# Shaping an antibody against a Brevundimonas DUF6894 protein

The target is a DUF6894 domain-containing protein from Brevundimonas. Its binding site combines loops rich in charged residues with hydrophobic side chains from strand and helix.

Target sequence: MPRFFFDISSDRAIRDDEGEDLADTETARDVAIRIAAELLPVHTRQLAQTGRVAIIVRDENGEIIHELECRLTTRSPGAGRH

The binder is an antibody Fv, starting from: VH: QVQLQESGPGLVKPSETLSLTCTVSGFSVSSSSWHWVRQAPGKGLEWLGVIKSNGSTTYNTPFTSRLTISVDTSKNQFSLKLSSVTAADTAVYYCARNRLFHLIHWGQGTLVTVSS VL: EIVLTQSPDFQSVTPKEKVTITCRASQSVDFMLHWYQQKPDQSPKLLIKHAATLASGIPSRFSGSGSGTDFTLTINSLEAEDAATYYCQQKEGSLVTFGQGTKLEIK

Predicted complex (target, then binder):
């Protein structure tokens, strides 16, 4: 089974040194989505202030295979309609 | 369902080697990182070390000279050896699985008493 | 090395009370702070992960908050079964650190 590593990037970089054996890259993406869903409620202030939280999925070779980014952007009503 | 079970002698003589085995069920021992944690009677949790799926180990600083963690993939087990034990090593020993930065699957724990 | 310091070490509590336990990290751990409950003669049980997310099967009277260095575990309306020792935990790379524990006893 291939191994995937789930780094978290927010106010600090949190490196996953242990990883998880998963069936394929699609399964790894689904795990990254689940991590993001768990972290968003606790990062709401950071998202409002810094604008992003990211989960970076690496394979055993260190290649980034997914990058999941959670951003908060706000716009005035009607902005950019033109 | 992942299950972990510690086993080994409950009594070890001073200066000898404490040897414990954690048997993993419902999951391949080669597919995760495995931790040992102990707890002296009436005291807090003390992390001992980890063996990663690639075979590399990291030990808590006080134990680096005495601790060995290893894996037996044919038996789906991982093990702890702690050399030169004293009464201070009397504790309940837990094995645990890491998942995404926290320890989620814990064994029941096994008491090891170091006594003449 | 990151040191986790809990407060208080021990608290005698009355059922139905709101109980607050704190954990302070010597350096920022962002939101990567977890709480465990350990009842007498049992292995630790994950209670809260990532500062505020309840683990599966944990009653809603438990909540966590905090970020960076200061974290709080709250039990709203304590039950008798909540008499236990509570530990915070962080992980930096492969290194795991626990707080010294907070013991709650029913008065």
């Amino acid at each position: 089974m291939p191994r995937f590593f789930f780094d978290i990037s927010s106010d600090r970089a949190i490196r996953d040194d242990e990883g998880e054996d998963l069936a394929d890259t699609e399964t790894a993406r689904d795990v990254a989505i689940r991590i993001a869903a768990e972290l968003l409620p606790v990062h709401t202030r950071q998202l409002a202030q810094t604008g992003r939280v990211a989960i970076i999925v690496r394979d055993e070779n260190g290649e980034i295979i997914h990058e999941l980014e959670c951003r908060l952007t706000t716009r005035s009503p009607g902005a950019g309609r033109h | 369902q992942v299950q972990l079970q510690e086993s080994g002698p409950g009594l070890v003589k001073p200066s000898e080697t404490l040897s414990l085995t954690c048997t993993v069920s419902g999951f391949s021992v080669s597919s995760s990182s495995w931790h040992w944690v102990r707890q002296a009677p009436g005291k807090g949790l003390e992390w001992l070390g980890v063996i990663k799926s690639n075979g590399s180990t990291t030990y808590n600083t006080p134990f680096t000279s005495r601790l060995t963690i290893s894996v037996d993939t044919s038996k789906n087990q991982f093990s702890l050896k702690l050399s030169s034990v004293t009464a201070a090593d009397t504790a309940v020993y837990y094995c645990a699985r890491n998942r995404l930065f926290h320890l989620i699957h814990w064994g029941q724990g096994t008491l090891v008493t170091v006594s003449s | 090395e990151i040191v986790l310091t809990q407060s208080p070490d021990f608290q005698s509590v009355t059922p139905k009370e709101k109980v607050t336990i704190t954990c302070r990290a010597s350096q920022s751990v962002d939101f990567m702070l977890h709480w465990y409950q350990q009842k007498p003669d049992q292995s630790p049980k994950l209670l809260i992960k990532h500062a505020a997310t309840l683990a599966s099967g944990i009653p809603s009277r438990f909540s966590g908050s905090g970020s960076g260095t200061d974290f709080t575990l709250t039990i709203n309306s304590l039950e008798a079964e909540d008499a236990a020792t509570y530990y915070c935990q962080q992980k930096e790379g492969s290194l795991v650190t626990f707080g010294q524990g907070t013991k709650l006893e029913i008065k």

Numbering is sequential along each chain and follows no antibody scheme. Binder residues are marked heavy or light, and all others are the target's. Every structure and outcome here is a computed prediction, and none comes from an experiment.

## 1. Heavy N98→F and light F31→I

In the starting design, heavy N98 hydrogen-bonds to E18, and light F31 rests on V42 and H43. The pair is predicted to be harmful. No reliable pose emerges, so contacts cannot explain why. The starting design remains the current lead.

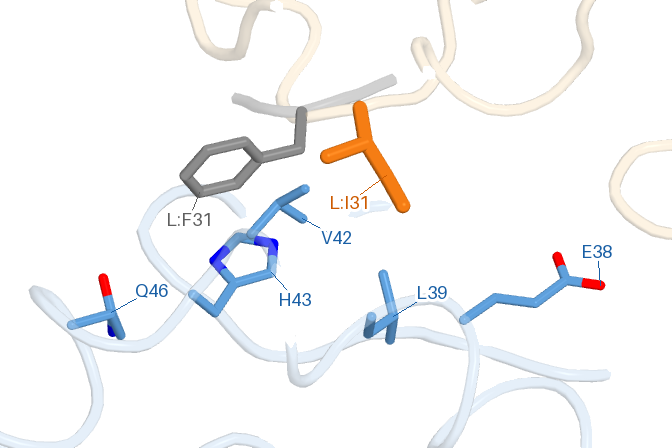
Light F31→I near E38, L39, V42, H43 and Q46, with the old side chain gray, the new one orange and target residues blue. Here and below, any dashes link polar atoms that lie close in one sampled model; the text counts only contacts that most of the models share.

## 2. Heavy N54→K and light K49→R

Heavy N54 has no stable contact, while light K49, a framework residue, forms a salt bridge with E38. Predicted affinity rises, and this candidate becomes the current lead. Heavy K54 grazes E60, light R49 keeps the bridge, and light A51 now meets V42. Arginine's broad charged group may suit E38 better, though either mutation could be responsible.

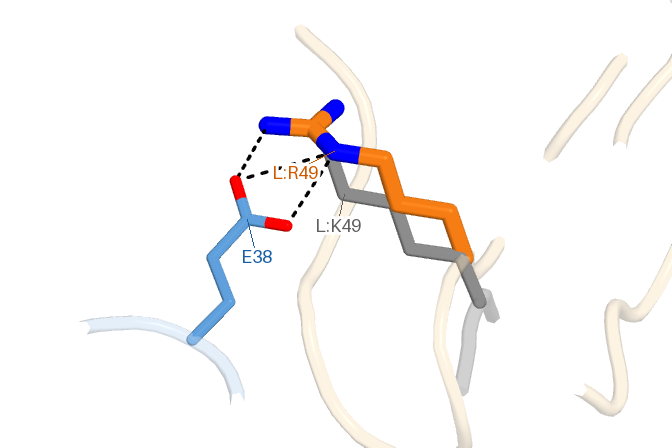
Light K49→R beside E38.

## 3. Heavy K54→W and light Q27→H

Heavy K54 only grazes E60, as light Q27 does R12. The mutations are predicted to be neutral and are not kept. The tryptophan lies against R3, F5 and E18, the histidine stays marginal, and light A51 leaves V42. Added contact need not improve a design.

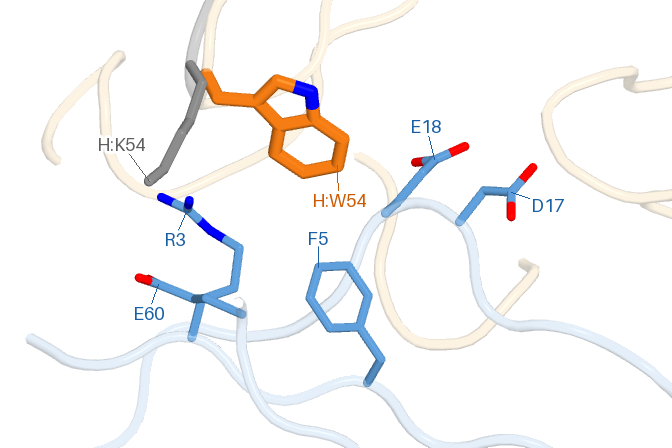
Heavy K54→W among R3, F5, D17, E18 and E60.

## 4. Light K91→V

Light K91 lies against E18 and forms a salt bridge with it. Predicted affinity falls, so the lysine stays. Valine makes no lasting contact, and heavy K52 also slips from E18. This single mutation suggests that E18 needs a long, positive partner here.

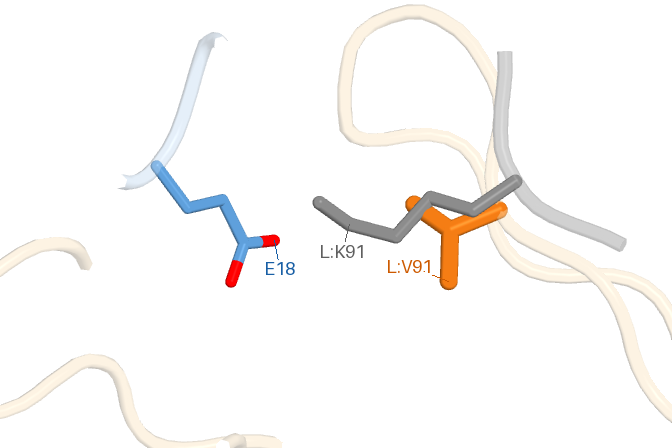
Light K91→V beside E18.

## 5. Light K91→R and light S94→Y

Light K91 pairs with E18, while light S94 skims D17 and E18. This candidate is predicted to be strongly deleterious and is dropped. Arginine keeps the bridge and tyrosine meets D17, but heavy K52 loses its packing against E18, and heavy L100 against F6. The added bulk may displace neighbours even though charge is conserved.

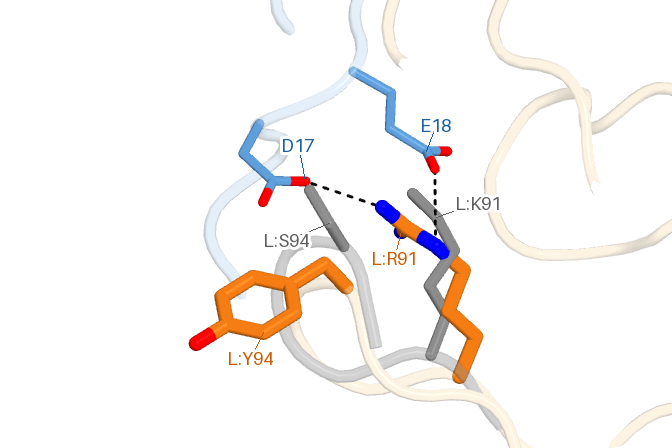
Light K91→R and light S94→Y beside D17 and E18.

## 6. Heavy R99→K and light D30→E

Heavy R99 forms a salt bridge with E20. Light D30 hydrogen-bonds to S10 and H43, close to the similarly negative D11. The pair is predicted to be beneficial, and both mutations join the current lead.

Heavy K99 hardly reaches E20, and heavy N98 loses its hydrogen bond to E18. Light E30 keeps the aspartate's bonds, still near D11, and adds packing against I14 and H43, while light S67 bonds to the V42 backbone. These light-chain gains may outweigh the losses.

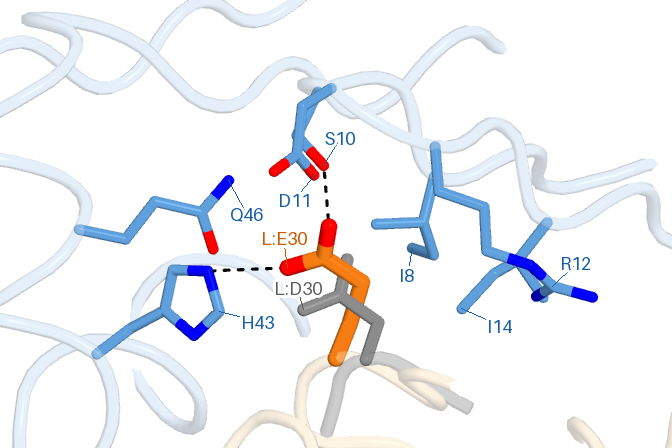
Light D30→E near S10, D11, I14 and H43.

## 7. Heavy N98→L and light R49→K

Heavy N98 rests on E18, and light R49 pairs with E38. Predicted affinity falls, and neither mutation is kept. Both contacts survive, but amid other shifts heavy L100 loses packing against E20 and light F31 leaves I8. Leucine may suit the acidic surroundings poorly, or lysine may undo an earlier gain.

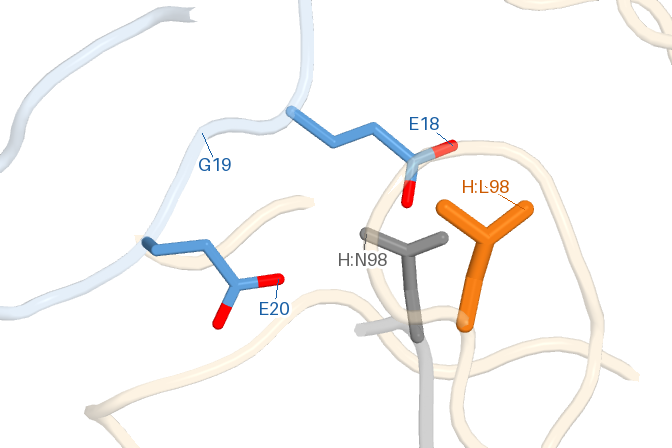
Heavy N98→L beside E18, G19 and E20.

## 8. Heavy N98→L and light K91→V

Both original residues touch E18, light K91 through a salt bridge. The combination is predicted to be harmful, so the current lead stands. Leucine still meets E18, but valine merely brushes I14, and hydrogen bonds to H43 and the V42 backbone disappear. As in candidate 4, the missing bridge is a plausible cause.

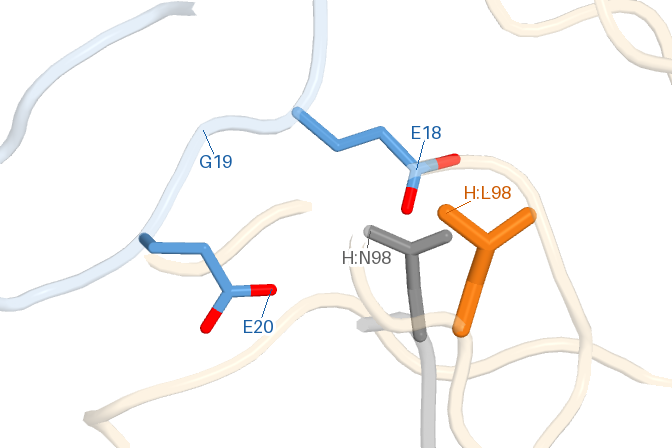
Heavy N98→L with E18, G19 and E20.

## 9. Light R49→H and light T53→N

Light R49 forms a salt bridge with E38, and light T53 leans on the same glutamate. Predicted affinity falls sharply, and the candidate is set aside. Asparagine bonds to the E38 backbone and touches V42, but histidine scarcely reaches E38, and heavy L100 loses F6 and E20. Shorter and mostly uncharged, histidine is probably a poor substitute for arginine.

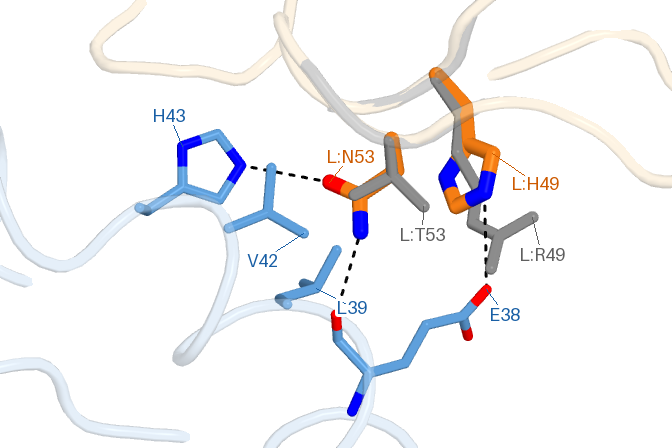
Light R49→H and light T53→N near E38, L39, V42 and H43, with the old binder laid onto the new pose.

## 10. Light E30→S

Light E30 bonds to S10 and H43 and touches I14, with its charge near D11. The mutation is predicted to be helpful and is carried forward. Serine keeps only the S10 bond, while light S28 gains one to D11. Relief of charge repulsion likely outweighs the contacts given up.

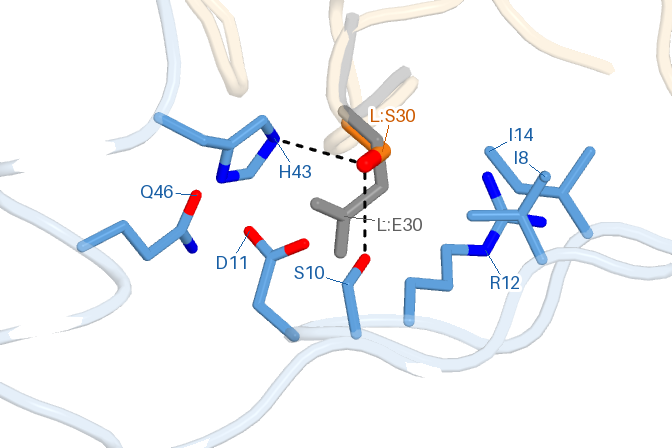
Light E30→S near S10, D11, I14 and H43.

## 11. Heavy K52→N and light T53→R

Heavy K52 sits at the edge of D17 and E18, and light T53 rests on E38. Predicted affinity falls, leaving the current lead unchanged. Asparagine skims R3 and E18, arginine touches E38 without a salt bridge, and heavy L100 leaves F6. Removing a positive charge near the acidic loop may contribute.

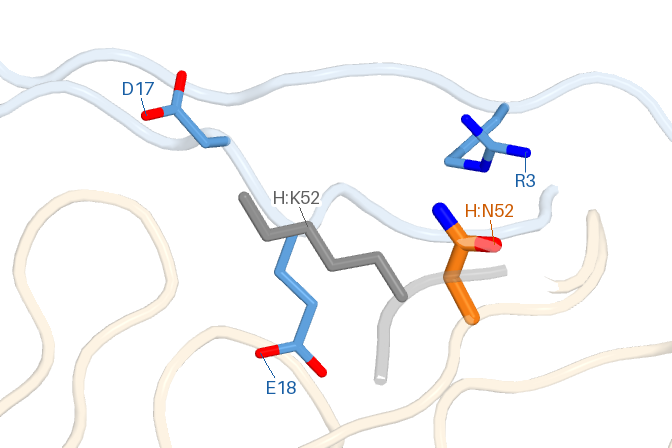
Heavy K52→N near R3, D17 and E18.

## 12. Heavy R97→G and light S28→G

Heavy R97 only brushes E20, while light S28 bonds to D11 and, through its own backbone, to R12. The pair is predicted to be very harmful and is discarded. Heavy G97 has no stable contact, light G28 keeps just the backbone bond, and light F31 shifts off I8 and I35. Besides removing the D11 bond, the glycines may loosen both loops.

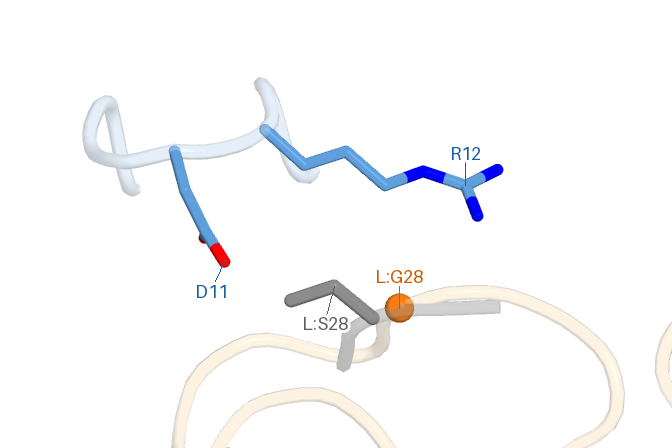
Light S28→G beside D11 and R12.

## 13. Heavy S30→A and light S30→T

The backbone of heavy S30 bonds to R3, and light S30 bonds to S10. These mutations are predicted to be harmless but bring no gain, so both serines stay. Alanine grazes R3 and D21, threonine settles against I8 and I14, and light S67 bonds to Q46. The new contacts may offset the lost bonds.

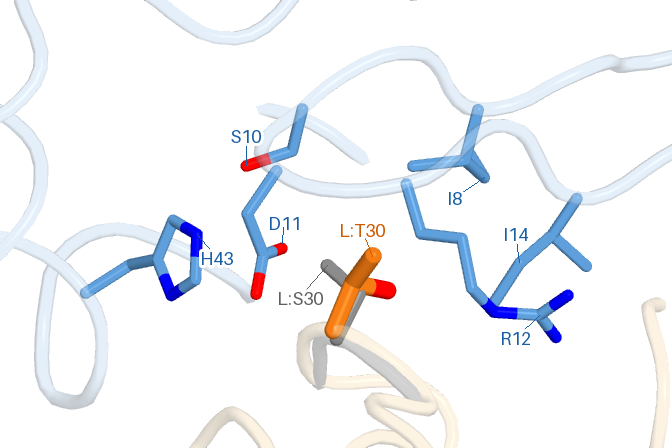
Light S30→T near I8, S10 and I14.

## 14. Heavy S33→K and light K91→L

Heavy S33 sits against E18, the salt-bridge partner of light K91. Predicted affinity falls steeply, and neither mutation is kept. With no dependable pose, the cause is uncertain, but a lysine at heavy 33 does not appear to replace the one removed.

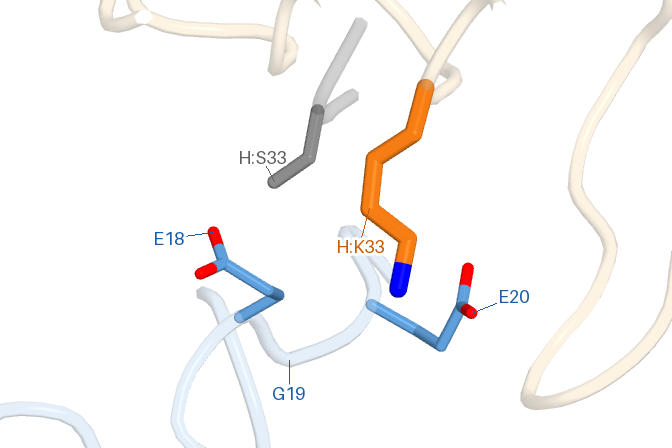
Heavy S33→K near E18, G19 and E20.

## 15. Heavy S33→F and light S30→N

Heavy S33 touches E18, and light S30 bonds to S10. The candidate is predicted to be highly deleterious and is dropped. Phenylalanine meets R3 and E18, while asparagine keeps S10 and adds I14 and the R12 backbone. However, heavy S30, S31 and F101 lose contacts with target R3, D21 and I14, respectively. A large residue at heavy 33 may push its neighbours away.

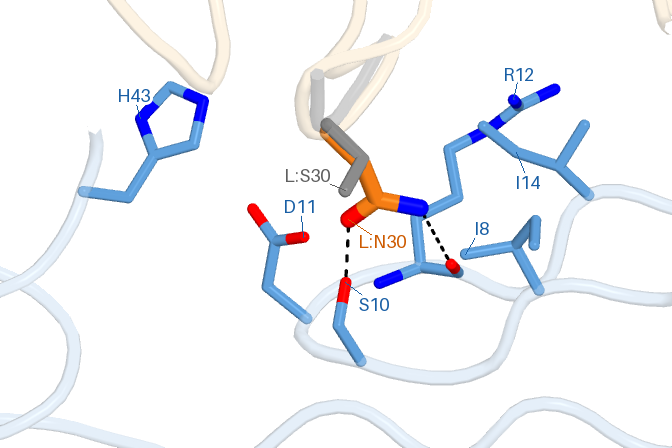
Light S30→N near S10, R12 and I14.

## 16. Heavy K52→L and heavy N98→Q

Heavy K52 lightly touches D17 and E18, and heavy N98 rests on E18. Predicted affinity falls a long way, so the current lead stands. Leucine contacts E18 and glutamine bonds to it, but heavy H35 loses its own E18 bond, and bonds to R3 and D21 also go. The new side chains seem to disturb an existing polar network.

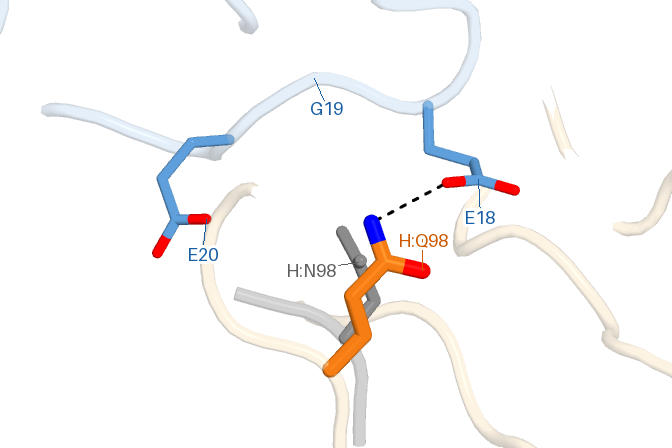
Heavy N98→Q beside E18, G19 and E20.

## What the predictions favor

The best design is candidate 10, with predicted binding far better than the start. It carries heavy N54→K, heavy R99→K, light D30→S and light K49→R.

Final sequence: VH: QVQLQESGPGLVKPSETLSLTCTVSGFSVSSSSWHWVRQAPGKGLEWLGVIKSKGSTTYNTPFTSRLTISVDTSKNQFSLKLSSVTAADTAVYYCARNKLFHLIHWGQGTLVTVSS VL: EIVLTQSPDFQSVTPKEKVTITCRASQSVSFMLHWYQQKPDQSPKLLIRHAATLASGIPSRFSGSGSGTDFTLTINSLEAEDAATYYCQQKEGSLVTFGQGTKLEIK

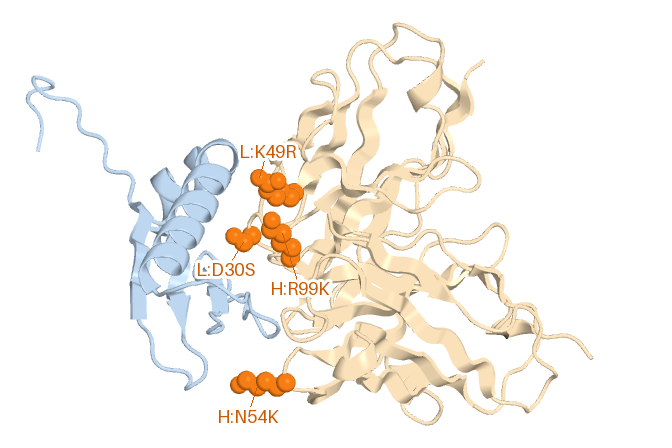
The final complex, with the target pale blue, the binder pale orange and side chains that differ from the start as orange spheres.

The predictions favor positive partners for two target glutamates: lysine at light 91 for E18 and arginine at light 49 for E38. Around E18 they favor keeping the polar heavy S33, H35, K52 and N98. Beside S10 and D11, small uncharged hydroxyl side chains suit light 28 and 30. Hydrophobic contact comes from light F31 and M32 and heavy L100 and F101, which cover target residues including I8, I14 and I35, although no candidate isolates their contribution.

The clearest things to avoid are a negative charge at light 30 and loss of the light 91 salt bridge. Paired mutations also argue, less directly, against bulk at heavy 33 or 98, uncharged replacements at heavy 52, and glycines at heavy 97 and light 28.